The target is an allergen V5/Tpx-1 family protein from Streptomyces, or possibly one domain of it.

Target sequence: MVEASAAPAAPQAAGALPAAQAKVLELVNQARAAAGCPALTANEKLTKAAQDHSADMAAHRNMSHTGSDGSDAGQRITRAGYQWRTYGENVAYGYSTPEQVMEGWMNSPGHKRNILDCSYKEIGIGLAQPGQYWTQDFGATR

Starting binder sequence: LLEFVESLIKKYRKKGMSKEEENEYSRKAAEELSEERGVPLFNAVVLLRVITGRTDVDLEDAKDLLNYIKKNYPDDTEIIKKLEEAVEKLKNQ

Computed backbone of the complex, before any changes:
């Protein structure tokens, strides 16, 4: 049987971020290079934690580091299976493009500090609708 | 700036609101504050939460907001005082 693999030849790279989140990672790594930090790599467990949190924030229309179940970022990252030594989280909503959300974060000292923390090695990025709820979860393993 | 924030709260807040309704009014008020006064949206969200006494305020977000208000609204001394108190309270948790 010839299956016209109906999946249009959309790229299906394991661990690949969707286009918007991939652009955020690119912008994050540009800022880190300018600051002398190592580039971050996308991590599937951090991305699951970040995507789930973005979806939670969108479902409740509530931008917060606290999940609707009372969880903090470390608990969510642990649930996703990431054995962190250190972690950080940035959240935002209402920015329609990667460039806009990155500009917002980089103009906020606390958010910028997370992006430019050279101790992180990995990142997960989530985006959920409605409302464009963004999450960055940064980490380094034990 | 405080009078405007309080007028937005009065406009949207009602007795007996559910948690979801409270999140929605706070979001709408923050969006209007951002549109009308140019406050960055996540600063507006935090400001609404501080003024309405919500407990879901992150210390670093409160510190960022305090710095923003001191720089851009230095004459709004009552808001600055409220934010300084909020930051100190969060530090002591």
């Amino acid at each position: 049987m010839v299956e016209a693999s109906a999946a249009p030849a959309a790229p299906q790279a394991a661990g690949a971020l969707p286009a918007a989140q991939a652009k955020v990672l690119e912008l994050v790594n540009q800022a880190r290079a300018a600051a002398g930090c190592p580039a971050l790599t996308a991590n599937e467990k951090l991305t699951k934690a970040a995507q789930d949190h973005s979806a939670d924030m969108a479902a409740h229309r509530n931008m917060s580091h606290t999940g609707s179940d009372g969880s903090d970022a470390g608990q969510r990252i642990t649930r996703a299976g990431y054995q962190w030594r250190t972690y950080g989280e940035n959240v935002a909503y209402g920015y329609s493009t990667p460039e806009q959300v990155m500009e917002g974060w980089m103009n906020s000292p606390g958010h910028k500090r997370n992006i430019l923390d050279c101790s992180y090695k990995e990142i997960g990025i989530g985006l959920a609708q409605p409302g464009q709820y963004w999450t960055q979860d940064f980490g380094a393993t034990r | 700036l405080l009078e405007f924030v309080e007028s937005l709260i009065k406009k949207y807040r009602k007795k007996g609101m559910s948690k979801e309704e409270e999140n929605e009014y706070s979001r709408k008020a923050a969006e209007e504050l951002s549109e009308e006064r140019g406050v960055p949206l996540f600063n507006a969200v935090v400001l609404l939460r501080v003024i309405t006494g919500r407990t879901d305020v992150d210390l670093e977000d409160a510190k960022d907001l305090l710095n923003y208000i001191k720089k851009n609204y230095p004459d709004d001394t009552e808001i600055i005082k409220k934010l300084e108190e909020a930051v100190e309270k969060l530090k002591n948790q």

The structures and interface effects described here are all computational predictions, not measurements.

## Candidate 1

The starting design is the first reference, and two mutations alter its helix 4: Glu60 to Trp and Asp64 to Asn. The pair is predicted to be strongly deleterious.

In the reference, Glu60 forms a salt bridge with target Arg113, while Asp64 rests against target Pro109 and hydrogen-bonds to target Ser108 and the Gly110 backbone. The candidate cannot be placed reliably on the target. Removing both acids at once may leave this helix too little grip.

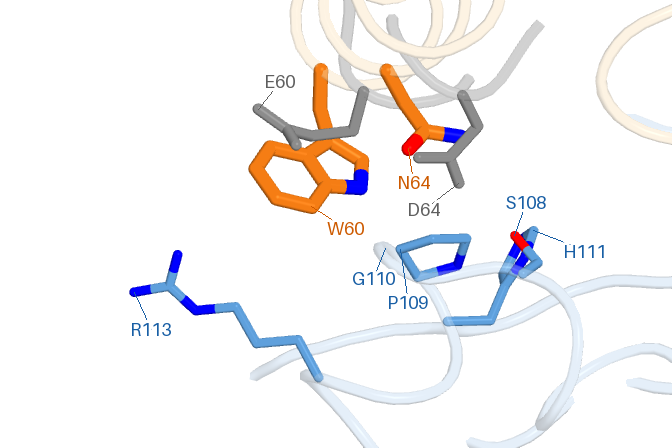
Binder Glu60 to Trp and Asp64 to Asn near target Ser108, Gly110 and Arg113, with old side chains gray, new ones orange and target residues blue. These views use one predicted model apiece and draw its polar contacts as dashes; the text follows the consensus of the predictions, so the two can differ.

## Candidate 2

Binder Glu24 to Tyr, in helix 2, is paired with Asp64 to Met. The result is a large predicted loss.

Glu24 only grazes target Arg61, so it has little contact to lose. Methionine, however, cannot reproduce the hydrogen bonds of Asp64, which makes it the likelier cause. No dependable model of the complex emerges to check this.

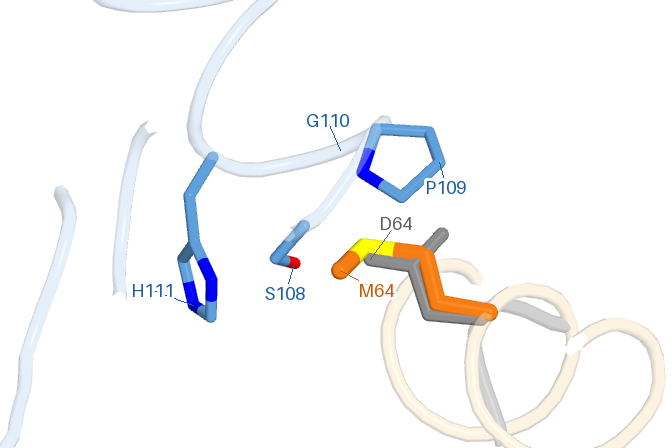
Binder Asp64 to Met, overlaid on the reference pose, near target Ser108 through His111.

## Candidate 3

With Glu31 to Lys in helix 2 and Glu60 to Ile in helix 4, the binder comes out behind in the prediction.

The hydrogen bond from Glu31 to target Tyr93 and the salt bridge from Glu60 to target Arg113 both disappear, and neither replacement finds a lasting partner. Binder Asp58 and Asp64 also lose their packing against target His65 and Pro109, respectively. Contacts given up with nothing in return plausibly explain the decline.

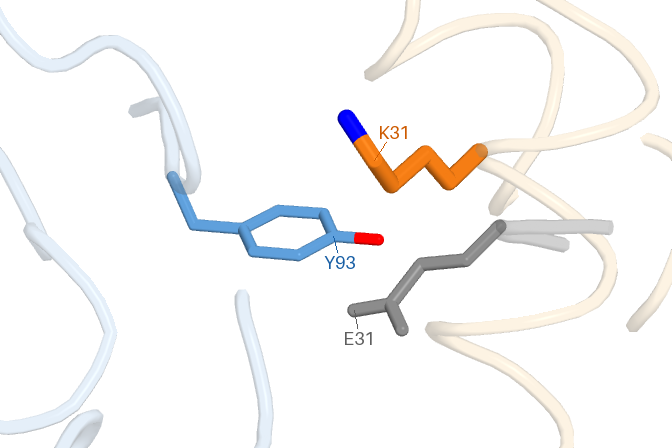
Binder Glu31 to Lys beside target Tyr93.

## Candidate 4

Binder Asn23 to Tyr in helix 2 and Val45 to Phe in helix 3 are together expected to reduce affinity sharply.

Asn23 lies against target Asn62, and Val45 against target Met63. Aromatic rings need much more room than these side chains, so crowding is a reasonable guess, although the candidate's position on the target is too uncertain to show it.

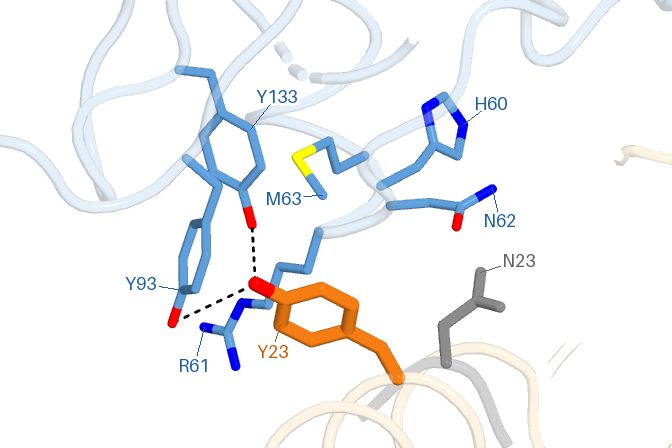
Binder Asn23 to Tyr near target Arg61, Asn62 and Met63.

## Candidate 5

This candidate combines binder Glu24 to Gln with Glu60 to Val. It falls far behind in the prediction.

No trustworthy binding arrangement is found. Both mutations remove a negative charge near a target arginine, Arg61 and Arg113 respectively. The second may matter more, because Glu60 supplies this reference's salt bridge to the target and valine cannot replace it.

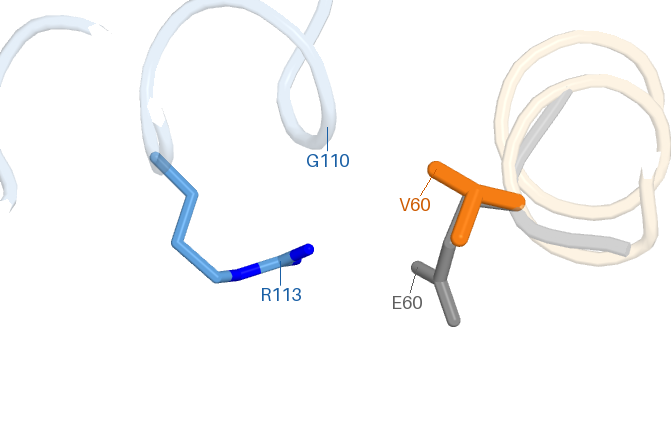
Binder Glu60 to Val near target Gly110 and Arg113.

## Candidate 6

Glu24 to Arg and Arg27 to Gln, both in binder helix 2, are predicted to be neutral as a pair.

Arg27 leans on target Arg61 and Tyr93, bringing like charges close together. Gln27 removes that pairing, contacts target Asn62 and Tyr93, and hydrogen-bonds to target Tyr133 and the backbone of Arg61 and Met63. However, the new Arg24 puts its own positive charge beside target Arg61. The effects may cancel, and the starting design remains the reference.

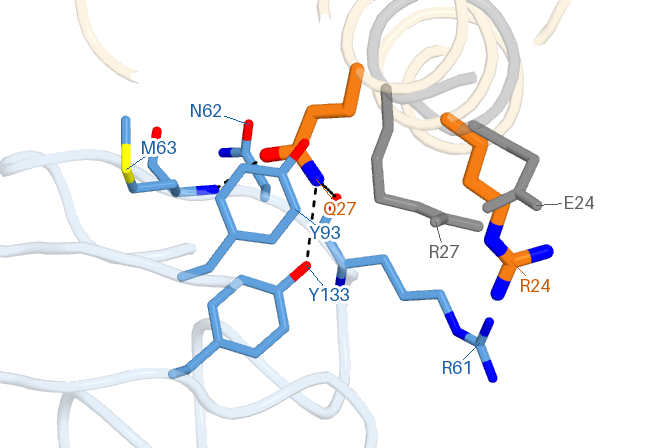
Binder Glu24 to Arg and Arg27 to Gln among target Arg61, Asn62, Met63, Tyr93 and Tyr133.

## Candidate 7

Binder Asn43 to Ile in helix 3 accompanies Asn67 to Glu in helix 4. The combination is predicted to be beneficial.

Neither asparagine has a stable target contact. Ile43 only brushes target Ser108, but Glu67 settles against target Pro109 and takes over the Arg113 salt bridge from binder Glu60. Elsewhere, binder Leu41 gains packing and a backbone hydrogen bond with target Tyr95, and binder Tyr68 reaches target Pro109, while binder Asn23 and Asp58 lose their packing.

Glu67 looks like the larger contributor, though its effect is not isolated. Both mutations pass into the new reference.

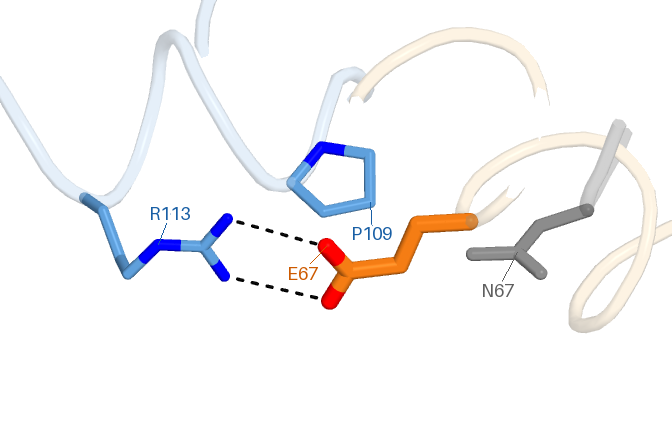
Binder Asn67 to Glu beside target Pro109 and Arg113.

## Candidate 8

Mutating binder Val45 to Phe and Asp64 to Ser is predicted to be very harmful.

Val45 now sits against target Met63 and Tyr93, where a ring may not fit. Serine is shorter than aspartate and may be unable to span target Ser108 and the Gly110 backbone. As with the earlier Phe45 candidate, the complex cannot be modelled with confidence, and either mutation could be responsible.

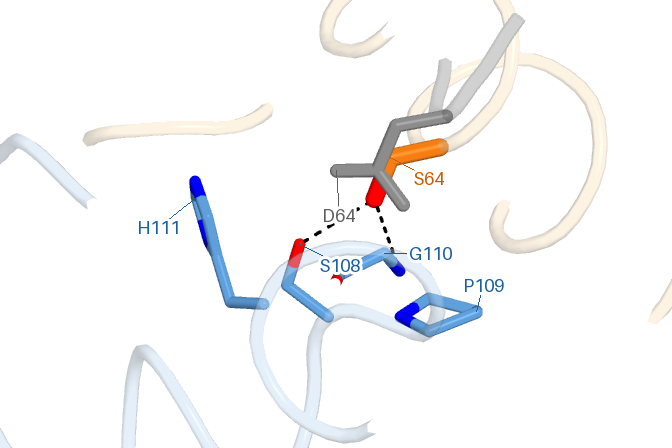
Binder Asp64 to Ser near target Ser108 through His111.

## Candidate 9

Binder helix 4 receives Glu60 to Trp and Lys71 to Glu. Together they are expected to enhance affinity greatly.

Neither old residue holds a steady contact in the reference. Trp60 lays its broad ring against target His65, Gly110 and His111, and Glu71 meets target Pro109. The added packing appears to outweigh a lost hydrogen bond between binder Glu31 and target Tyr93.

Trp60 also features in candidate 1, but here binder Asp64 is intact and Glu67 already pairs with target Arg113, which may free position 60 for another role. This candidate becomes the reference.

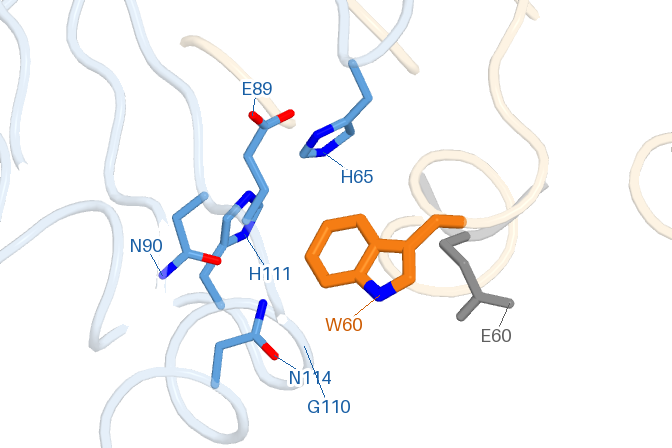
Binder Glu60 to Trp among target His65, Gly110 and His111.

## Candidate 10

Binder Arg49 to Ile in helix 3, together with Glu67 to Arg, brings a large predicted loss.

Isoleucine cannot make the hydrogen bonds that Arg49 donates to target Asn62 and the Met63 backbone. Arg67 would also face target Arg113 with a like charge. Either could hurt, and without a reliable bound structure this candidate cannot tell them apart.

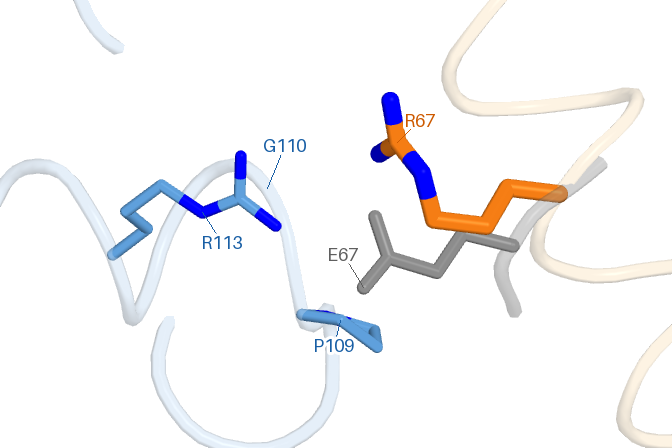
Binder Glu67 to Arg near target Pro109, Gly110 and Arg113.

## Candidate 11

Tyr68 to Ile and Glu71 to Trp, in binder helix 4, are predicted to be strongly deleterious.

Both original residues touch target Pro109. Ile68 keeps that contact and adds target Ser108, whereas Trp71 finds no stable partner. Farther away, binder Arg27 loses a hydrogen bond to the target Arg61 backbone, and binder Leu41 picks up target Gly94. These modest shifts do not readily explain so large a drop.

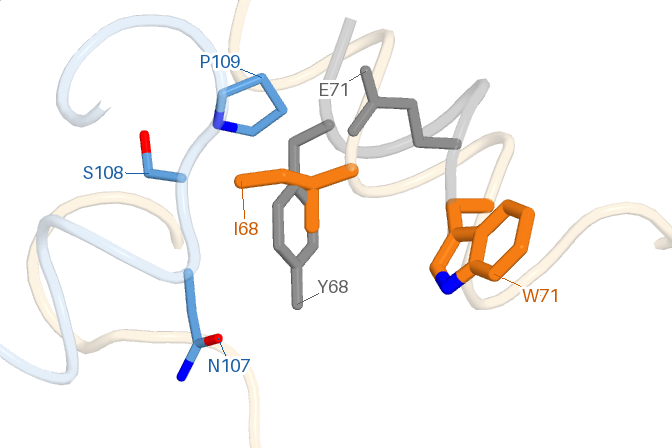
Binder Tyr68 to Ile and Glu71 to Trp beside target Asn107, Ser108 and Pro109.

## Candidate 12

With Asn23 to His in helix 2 and Phe42 to Met in helix 3, the binder comes out ahead in the prediction.

Position 23 has no persistent contact before or after. Met42 keeps the packing of Phe42 against target Met63, Tyr95, Gly104 and Trp105, but gives up Ala92, Ser108 and His111. Meanwhile, binder Pro40 gains target Gly104 and Asn107, and binder Glu31 recovers its hydrogen bond to target Tyr93.

Flexible methionine may let its neighbours seat better, although a contribution from His23 cannot be excluded. Both mutations join the reference.

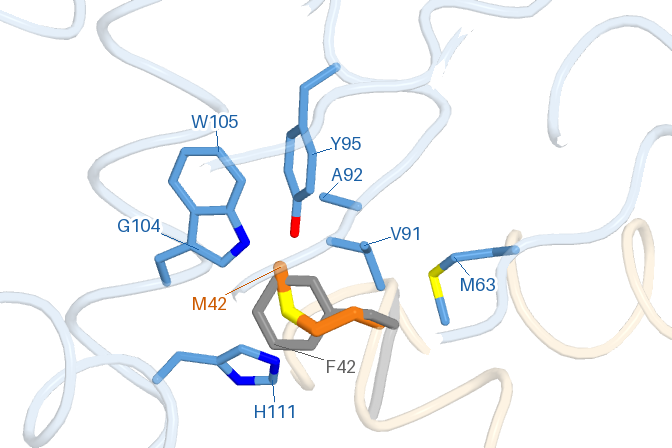
Binder Phe42 to Met among target Met63, Tyr95, Gly104 and Trp105.

## Candidate 13

Leu41 to Met and Met42 to Glu, neighbours in binder helix 3, are expected to reduce affinity substantially.

Met41 keeps most of leucine's contacts, losing target Gly94. Glu42 touches target Met63 and His111 and hydrogen-bonds to Tyr95 and the Trp105 backbone, but these bonds probably do not repay the cost of putting a charge in a largely nonpolar pocket. Binder Arg27 and Asp58 also lose hydrogen bonds to the target backbone.

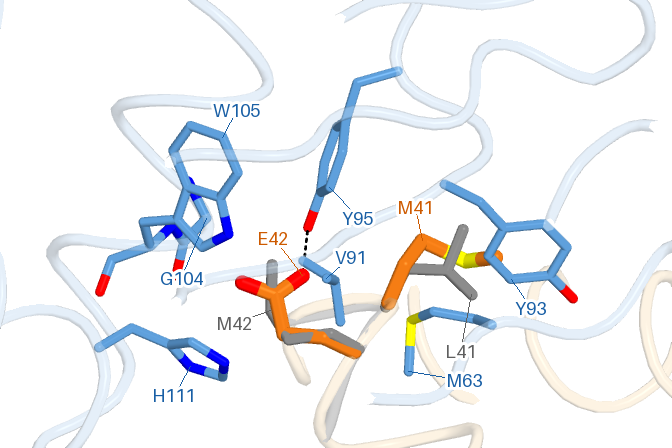
Binder Leu41 to Met and Met42 to Glu near target Met63, Tyr93, Tyr95 and Trp105.

## Candidate 14

Binder Asp64 to Asn is combined with Glu67 to Arg. The pair is predicted to be harmless but brings no gain, so the reference stays.

Asn64 retains the hydrogen bonds to target Ser108 and the Gly110 backbone, losing the one to His111. Arg67 still rests on target Pro109, though the salt bridge to Arg113 gives way to neighbouring like charges.

Both mutations appear earlier in large predicted losses. Their tolerance here may reflect a better-supported helix 4, and it casts suspicion on Arg49 to Ile in candidate 10.

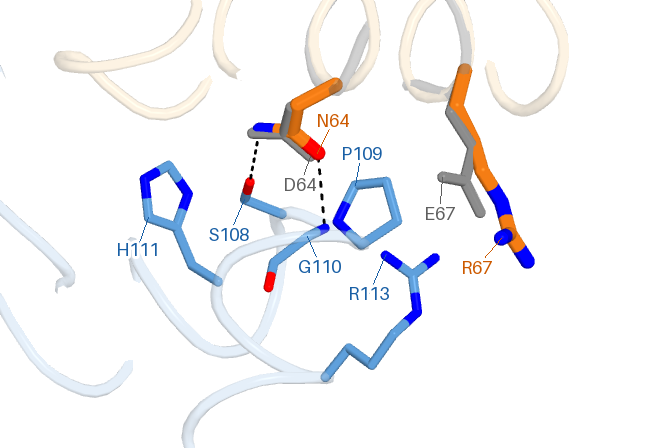
Binder Asp64 to Asn and Glu67 to Arg near target Ser108 through His111 and Arg113.

## Candidate 15

Binder Pro40 to Leu, in the loop before helix 3, and Met42 to Tyr put this candidate far behind in the prediction.

Leu40 keeps target Asn107 but loses Gly104. Tyr42 contacts target Met63 and His111, giving up Tyr95, Gly104 and Trp105. Binder His23 gains target Asn62, but binder Glu31, Leu41 and Ile43 all shed contacts, suggesting that the bulkier pair disturbs how this region sits.

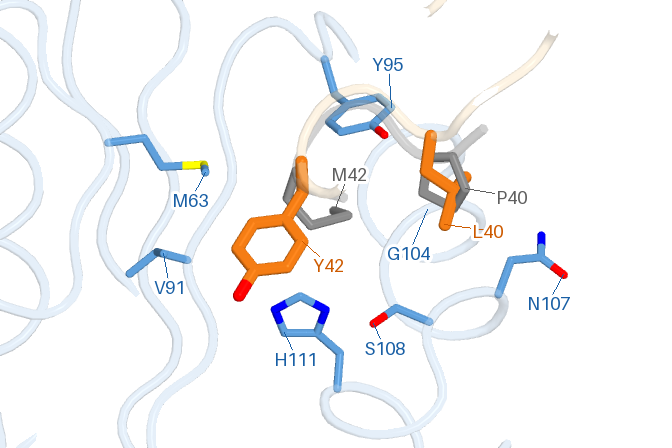
Binder Pro40 to Leu and Met42 to Tyr near target Met63, Gly104, Asn107 and His111.

## Candidate 16

Binder Met42 to Phe and Arg49 to Tyr produce a steep predicted loss.

Phe42 regains its former broad contacts, including target Ala92, Ser108 and His111. Tyr49 merely skims target Asn62, and arginine's hydrogen bonds to that residue and the Met63 backbone are gone. Since earlier references accommodate Phe42, losing Arg49 probably accounts for much of the damage.

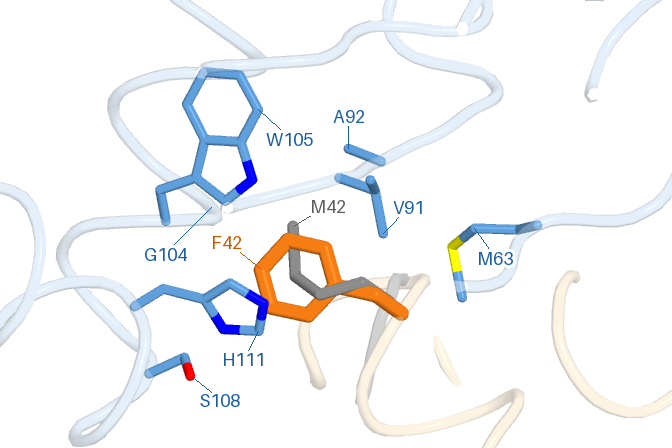
Binder Met42 to Phe among target Met63, Ala92, Trp105 and His111.

## Candidate 17

Two binder loop mutations, Pro40 to Val and Arg54 to Lys, are predicted to be very harmful.

In the reference, Pro40 fits against target Gly104 and Asn107, while Arg54 makes only glancing contact with target Asn62. Proline's rigid ring may help shape the entry to helix 3, but the candidate's placement is unreliable and the cause remains open.

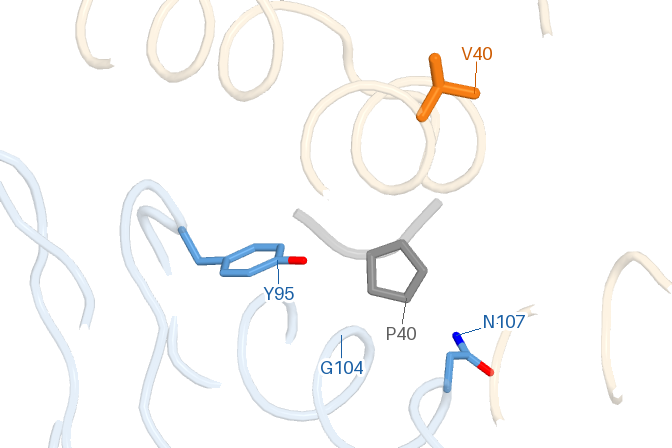
Binder Pro40 to Val, overlaid on the reference pose, near target Tyr95, Gly104 and Asn107.

## Candidate 18

Pro40 to Ile and Asp58 to Val also alter the binder's loops. They are expected to reduce affinity markedly.

Asp58 hydrogen-bonds to target Thr66 and the His65 backbone, which a valine side chain cannot do. Replacing Pro40 may again upset the fit at target Gly104 and Asn107. No convincing complex is obtained, so both explanations are tentative.

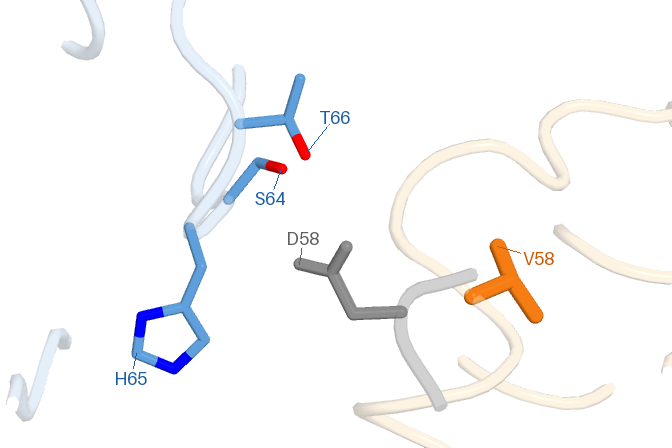
Binder Asp58 to Val, overlaid on the reference pose, near target Ser64, His65 and Thr66.

## Candidate 19

Asp61 to Lys and Asp64 to Lys reverse two charges in binder helix 4, and are predicted to be severely deleterious.

Asp61 hardly reaches target His65, but Asp64 accepts hydrogen bonds from target Ser108, His111 and the Gly110 backbone. Lysine's long, positive side chain cannot act as an acceptor, which may be why no well-defined binding mode is found.

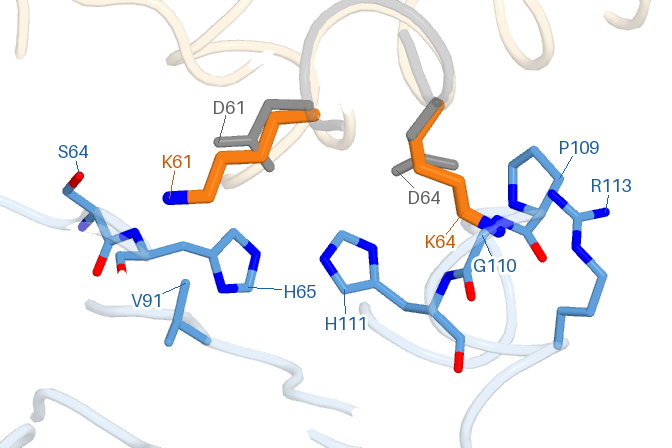
Binder Asp61 to Lys and Asp64 to Lys, overlaid on the reference pose, near target His65, Gly110, His111 and Arg113.

## The final design

Candidate 12 is the best overall, far ahead of the start in the prediction and with a confidently modelled interface. It carries Asn23 to His, Phe42 to Met, Asn43 to Ile, Glu60 to Trp, Asn67 to Glu and Lys71 to Glu.

Final binder sequence: LLEFVESLIKKYRKKGMSKEEEHEYSRKAAEELSEERGVPLMIAVVLLRVITGRTDVDLWDAKDLLEYIKENYPDDTEIIKKLEEAVEKLKNQ

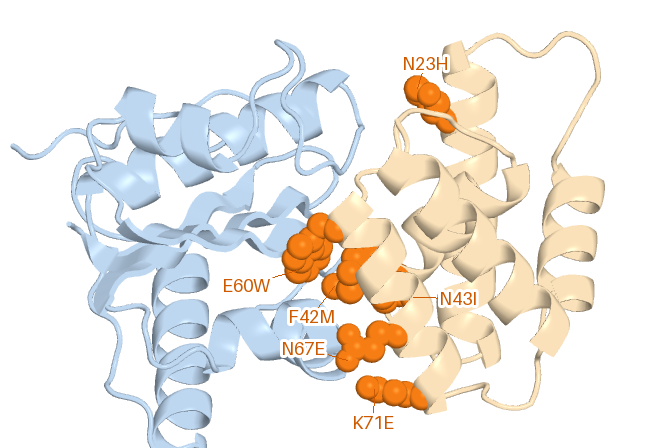
The final complex, with the target pale blue, the binder pale orange and side chains that differ from the start as orange spheres.

## What the predictions favor

Because the mutations come in pairs, preferences at single positions are inferences. The predictions favor a nonpolar patch of binder Pro40, Leu41, Met42, Ile43 and Val45 against the target surface around Met63, Tyr93, Tyr95 and Gly104. They also favor a large aromatic at binder position 60, against target Gly110 and His111, at least when binder Glu67 is there to meet target Arg113. Binder Glu67, Tyr68 and Glu71 cover target Pro109, although the salt bridge from Glu67 appears dispensable in the final design.

The favored polar contacts are a long hydrogen-bond donor, binder Arg49, for target Asn62 and the Met63 backbone, and a compact acceptor at binder position 64 for target Ser108 and Gly110. Aspartate suits that position, and asparagine is tolerated in the final background. Binder Glu31 and Asp58 add hydrogen bonds to target Tyr93 and to His65 and Thr66, respectively.

On the binder, the predictions argue against replacing Pro40 or Arg49, placing glutamate or tyrosine at 42, enlarging Val45 to phenylalanine, combining isoleucine at 68 with tryptophan at 71, and putting methionine, serine or lysine at 64.